# Shaping a nanobody against a bacterial flavin reductase

Flavin reductase target: MQADPGGPGKAAFKQAVGRFASGVTIITTALQDEMHGITASAFTSLSLDPLQVLVCIRNDSRLTEMIATSGHFAVNILSSEQQDLSNEYARPGRPPARVNSPGLPFRPGVTGAPVLEDALAYVECGLAAVHPGGDHTIFVGDVRAAGHNGERSPLVYWCGSYCQVPAAS

Starting nanobody: EVQLVESGGGLVQPGGSLRLSCAASGYTGMFLKEGWYRQAPGKGREFVAAIRVPGSTEYADSVKGRFTISRDNSKNTVYLQMNSLRAEDTAVYYCAAAKTVPSEPKYWGQGTQVTVSS

Here is the predicted structure of the unmutated complex.
């Protein structure tokens, strides 16, 4: 078979990048009495001076408009016990929820962004910059608050599946 | 320092077209909202069109169907395509942007003159 001179297809690309094991996040924001969140792996720490992170959210997501309007977001890093929550917030077409809905596992943080109770860790951000990224929007956040919950194992995503972290050796 | 620079103004006959450009320097990201305002002699500055992250647009009633705002991310430039121009469109056109929340304009260009005249 000959190599494709226009680059790899999407399947080959996904197979390659899926070899990079990652944590799993839910990115959240709130406007008025509504909140929205999306499961995402496109998160990275960016800078220590100033403290910054970035996230990449699909352009057709309601979350993208909401972050651009609210000017804040939170990154909720999931523990290994939160796989069902990851699946819930990964489903397309979910509408925003009311912030006081029964059973909602988020509380407003110091920025007003929803912070996941019992997440492995979280980072709250004010919006610092926005960049285009193809079919995604890149949001750079100035970190306003951060925390973590004790000794918990991370939820890991690898090769299209959730994985457990091996025991330390 | 963020600076906005308009171009593309000029003299055009009624029914004609012009394309205004707004290039930003001193900031390589996207503004949360970018837009165009205009000011005719003896009048206040009025809203014309805006584009918001990730791409929704808004137009004043007086220009709907004739003007189109767009953004070229590769050039960090916002455009206003003005078609079917009329004498009442004569004004200085200003590019404006909001980098942060709240999204009211905080950065303004110097303006470019558009004159619609036979």
């Amino acid at each position: 078979m000959q190599a494709d001179p226009g680059g790899p297809g999407k399947a080959a690309f996904k197979q390659a990048v899926g070899r990079f094991a990652s944590g799993v996040t839910i990115i959240t924001t709130a406007l008025q009495d509504e909140m929205h969140g999306i499961t995402a792996s496109a998160f990275t720490s960016l800078s220590l001076d100033p403290l910054q992170v970035l996230v990449c959210i699909r352009n057709d997501s309601r979350l993208t408009e909401m972050i651009a309007t609210s000017g804040h977001f939170a990154v909720n890093i999931l523990s290994s016990e939160q796989q069902d929550l990851s699946n819930e917030y990964a489903r397309p077409g979910r509408p925003p929820a009311r912030v006081n809905s029964p059973g909602l596992p988020f509380r407003p943080g110091v920025t007003g962004a929803p912070v996941l109770e019992d997440a492995l860790a979280y980072v709250e951000c004010g919006l610092a910059a926005v960049h285009p990224g193809g079919d995604h929007t890149i949001f750079v956040g100035d970190v306003r608050a951060a925390g973590h919950n004790g000794e918990r194992s991370p939820l890991v995503y690898w090769c299209g599946s959730y994985c457990q972290v091996p025991a330390a050796s | 320092e963020v600076q906005l620079v308009e171009s593309g103004g000029g003299l055009v006959q009624p029914g004609g077209s012009l394309r205004l450009s707004c290039a930003a320097s001193g900031y390589t990201g996207m503004f949360l909202k970018e837009g165009w305002y205009r000011q005719a002699p003896g009048k206040g500055r009025e809203f014309v069109a805006a584009i918001r992250v990730p791409g929704s647009t808004e137009y004043a009633d007086s220009v709907k169907g004739r003007f189109t705002i767009s953004r070229d991310n590769s050039k960090n430039t916002v455009y206003l395509q003005m078609n079917s121009l009329r004498a009442e469109d004569t004004a200085v056109y200003y590019c404006a942007a909001a980098k942060t929340v709240p999204s009211e304009p905080k950065y303004w260009g110097q303006g470019t003159q558009v004159t619609v005249s036979s």

The site spans a target helix (T64, E65, A68, T69, S70), strand residues including L127 and V130 to P132, and loop residues N59 and G71. Numbering is sequential along each chain, not by an antibody scheme. All structures and binding changes here are computed predictions, not laboratory observations.

Every substitution is in the nanobody. Each mutant is built on and compared with the template, the best design so far.

## The binding loops against the strand and helix

M30 lies against target V130, H131 and P132, sharing a backbone hydrogen bond with V130, while the binder's V101 touches target G71. Does the M30Q, V101Y mutant bind more poorly?

Result: Yes, predicted binding is far weaker. No reliable pose emerges, and neither substitution can be blamed alone.

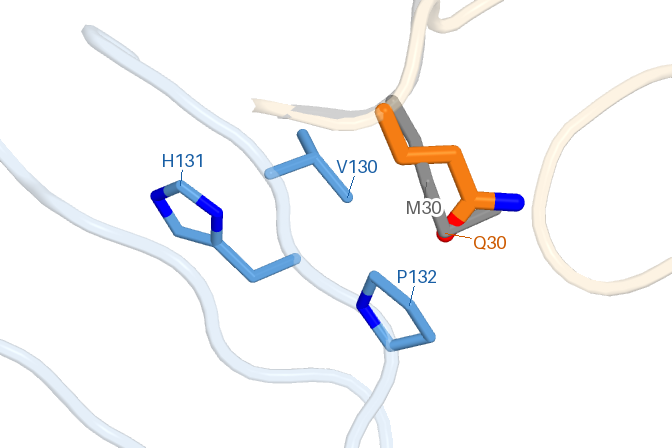
M30Q beside target V130, H131 and P132, with the old side chain gray, the new one orange and the target blue. In every panel, a dashed line is a polar contact in that particular model; a bond that most other predictions lack is treated as absent in the text.

Y27 grazes target A129 and V130, and the binder's P54 rests on target N59, T64 and E65. Would Y27W with P54G mature affinity?

Result: No, modelled affinity erodes sharply. The pose is uncertain, though glycine would remove both proline's packing surface and its rigidity.

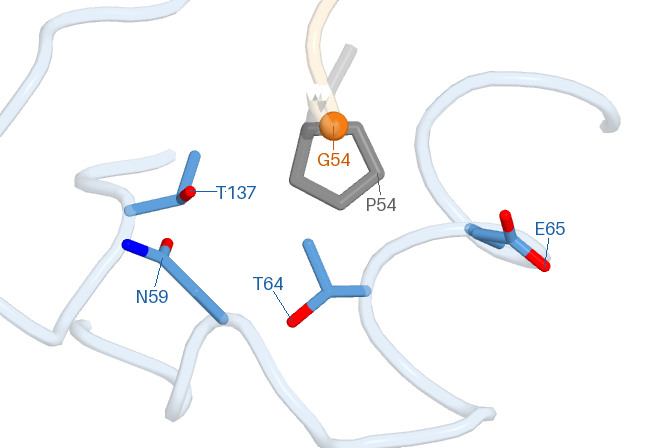
P54G, laid onto the template's pose, near target N59, T64, E65 and T137.

Does M30K alone, replacing the methionine against target V130 to P132, hurt binding?

Result: Yes, predicted binding suffers greatly. No dependable pose is found, but a charge may be unwelcome on this largely nonpolar patch.

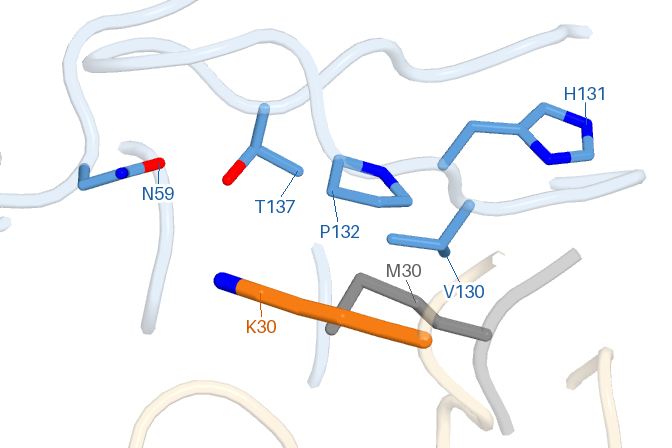
M30K near target V130, H131 and P132.

Is the interaction reinforced by V101P, where valine touches target G71?

Result: No, it is predicted to stay about the same. Proline keeps that contact, and the template keeps valine.

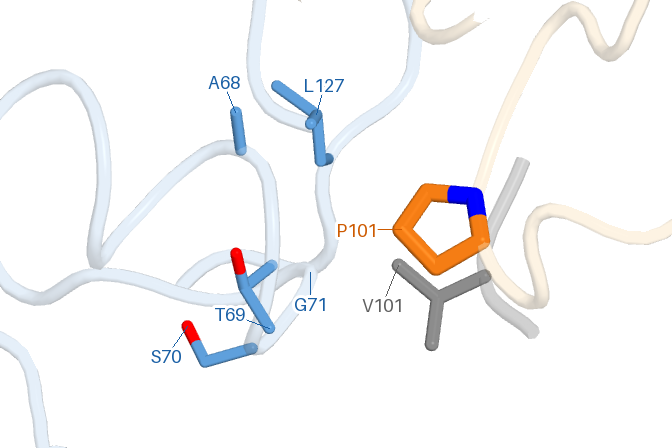
V101P near target T69, S70 and G71.

G29 brushes target V130 and H131, and the binder's V53 sits against target A68 and V130. Does G29W with V53L improve binding?

Result: No, computed binding is much worse. With no trustworthy pose, crowding by the larger side chains is only a guess.

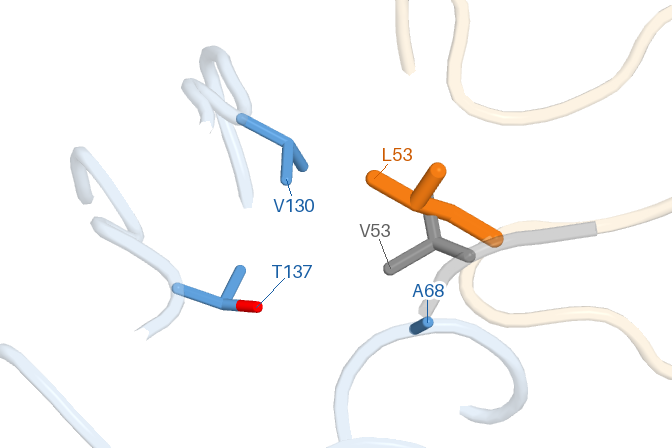
V53L near target A68, V130 and T137.

After G29R alone, at the glycine skimming target V130 and H131, does the nanobody bind more or less tightly?

Result: Less tightly, by prediction. Its placement is uncertain; the position may need glycine's small size or backbone freedom.

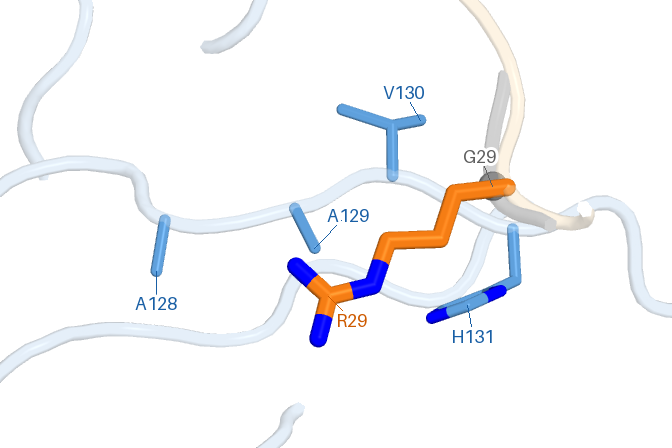
G29R near target A128 to H131.

L32 touches target A68 and L127, while the binder's K99 makes no lasting contact. Is the L32V, K99D mutant a poorer binder?

Result: No, it is predicted to bind more strongly and becomes the template. V32 keeps target A68 but leaves L127, D99 stays unengaged, and the binder's S56 gains a hydrogen bond to target E65. The loops may settle differently, though neither substitution can be credited alone.

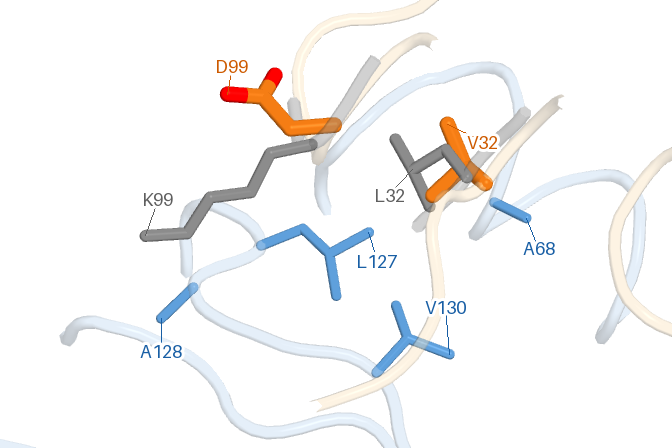
L32V and K99D with target A68, L127, A128 and V130.

## CDR2, CDR3 and their neighbours along the helix

Would P54F, replacing the proline on target N59, T64 and E65, count as affinity maturation?

Result: No, predicted affinity falls. F54 reaches target T64, E65, A68 and T137, but the binder's V32 and V53 lose their packing. The bulky ring probably displaces them.

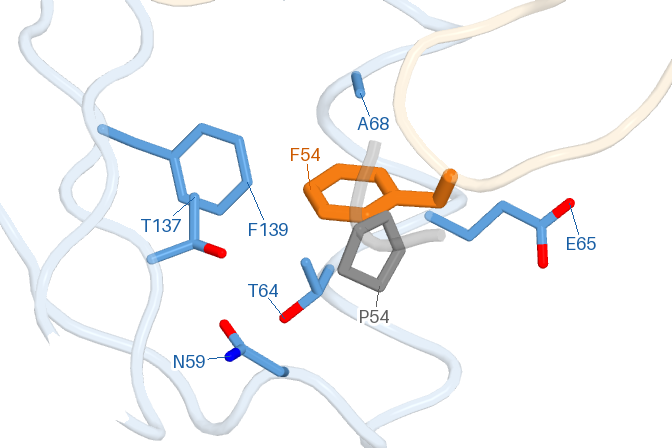
P54F among target N59, T64, E65, A68, T137 and F139.

The binder's M30 covers target V130 to P132, its P54 meets target N59, T64 and E65, and its P102 touches target T69. Does combining M30L, P54L and P102Q hurt?

Result: Yes, modelled binding suffers badly. There is no reliable pose to show which substitution is responsible.

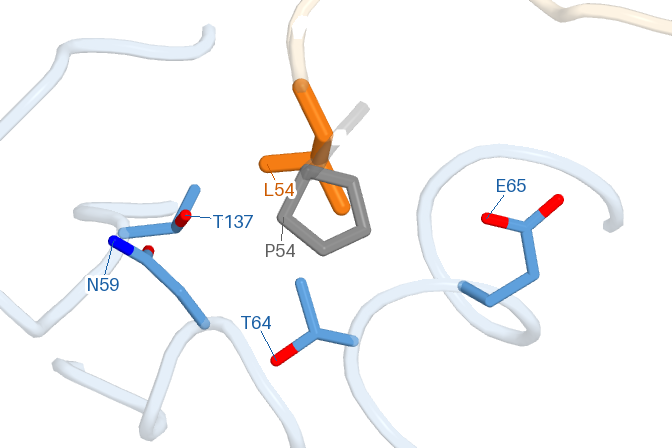
P54L near target N59, T64, E65 and T137.

In the current template, V101 has no stable target contact. Is V101P likely to reinforce the interaction here?

Result: Yes, predicted binding strengthens, and V101P joins the template. Proline lies against target T69, S70 and G71 at the helix's end. Since it is neutral in the starting design, its benefit seems to depend on the L32V, K99D background.

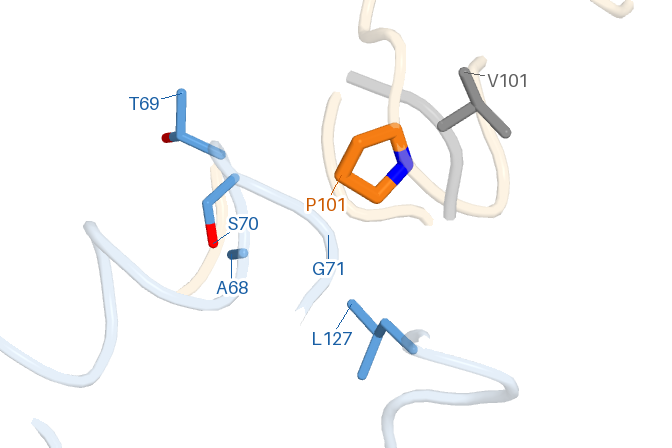
V101P beside target A68 to G71 and L127.

## CDR1 and CDR2 across the site, with CDR3 alongside

M30 holds target V130 to P132, while the binder's E34 has no regular partner on the target. Does M30L with E34M improve binding?

Result: No, computed binding stays about level, and the template is unchanged. L30 preserves the packing and backbone hydrogen bond, suggesting that a similar hydrophobic side chain serves. M34 remains unengaged.

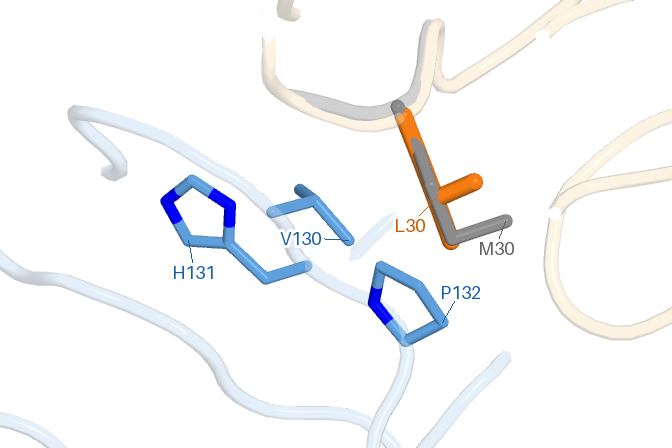
M30L against target V130, H131 and P132.

After V53L alone, where valine nestles against target A68 and V130, is binding tighter or looser?

Result: Far looser, the prediction says. Leucine touches the same residues, while the binder's P54 loses target N59. The contacts hardly explain so large a drop, but the space may fit valine too closely for an extra carbon.

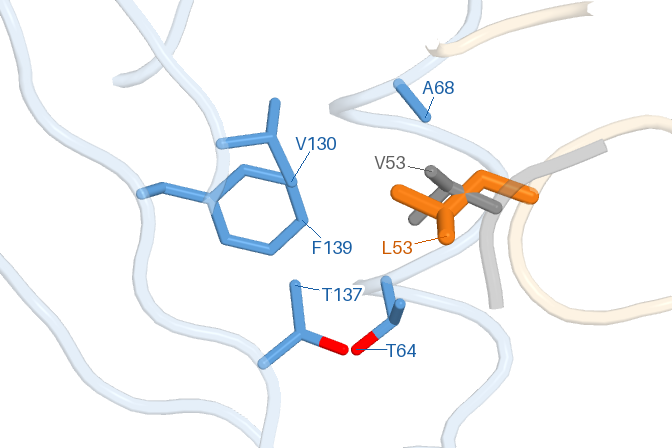
V53L among target T64, A68, V130, T137 and F139.

The binder's M30 sits on target V130 to P132, its P54 sits on target N59, T64 and E65, and its A98 has no consistent contact. Does the M30L, P54F, A98L mutant bind more poorly?

Result: Yes, weaker binding is predicted. L30 keeps its contacts and L98 gains none. F54 again reaches target A68 and T137, while the binder's V53 loses its packing and its P101 loses target S70. The resemblance to P54F alone implicates the ring.

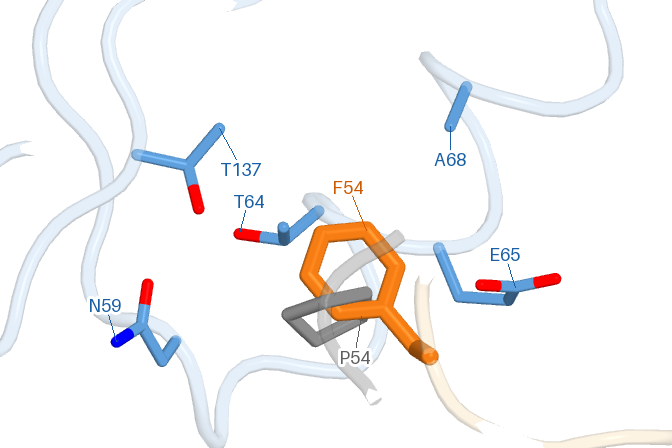
P54F near target N59, T64, E65, A68 and T137.

P54 contacts target N59, T64 and E65, while the binder's P102 now has no steady partner. Would P54F with P102E mature affinity?

Result: No, expected affinity drops steeply. F54 meets target T64, E65 and A68, apparently displacing the binder's V32 and V53 again. E102 makes no stable contact, so its share is unclear.

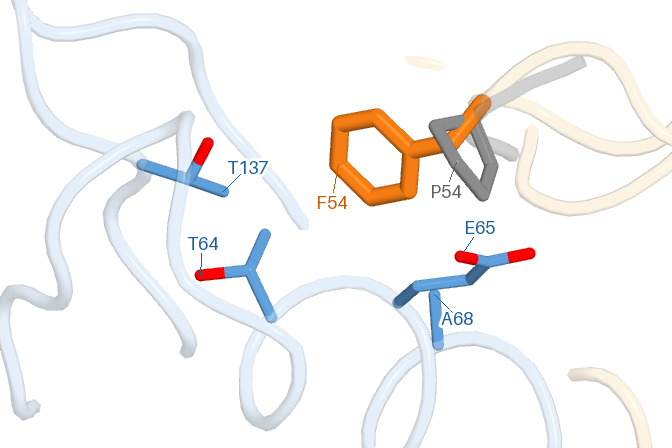
P54F, with the template laid onto the mutant's pose, near target T64, E65, A68 and T137.

The binder's M30 rests on target V130 to P132, its R52 grazes target E65 and T69, and its S103 has no lasting contact. Do M30L, R52K and S103L together hurt binding?

Result: No, they are predicted to help, and all are kept. L30 retains methionine's contacts, K52 forms a salt bridge with target E65, and the binder's L103 brushes target A68 and T69. The charge pair is a plausible cause, but no mutant isolates it.

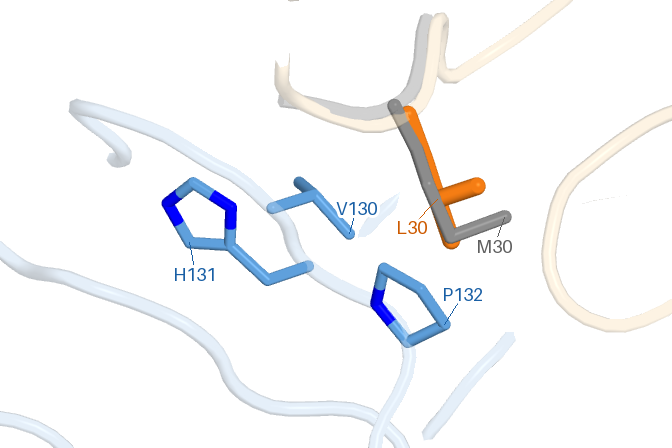
M30L beside target V130, H131 and P132.

## The whole interface

The best design carries M30L, L32V, R52K, K99D, V101P and S103L. It is predicted to bind far better than the starting nanobody, with moderate confidence in the modelled interface.

Final nanobody: EVQLVESGGGLVQPGGSLRLSCAASGYTGLFVKEGWYRQAPGKGREFVAAIKVPGSTEYADSVKGRFTISRDNSKNTVYLQMNSLRAEDTAVYYCAAADTPPLEPKYWGQGTQVTVSS

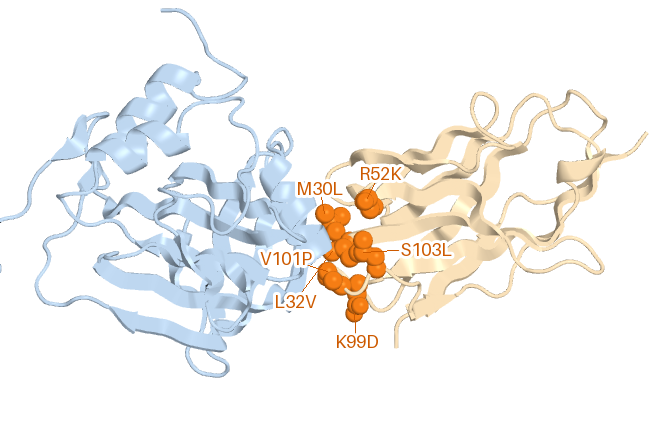
The final complex, with the target pale blue, the binder pale orange and side chains that differ from the start as orange spheres.

What does this target want from a binder? Along the strand, the predictions favor leucine or methionine at binder position 30, covering target V130 to P132 and hydrogen bonding through the backbone. Toward the helix they favor compact nonpolar residues: the binder's V32 and V53 on target A68, and its P54 on target N59, T64 and E65.

Around that core, the favored design meets target E65 with a positive charge from binder K52 and a hydrogen bond from binder S56. Its T100 rests on target L127, and its P101 fits against the helix's end.

The predictions argue against lysine at binder position 30, large residues at 29, and extra bulk at 53 or 54, where even a side chain that gains contacts can cost its neighbours theirs.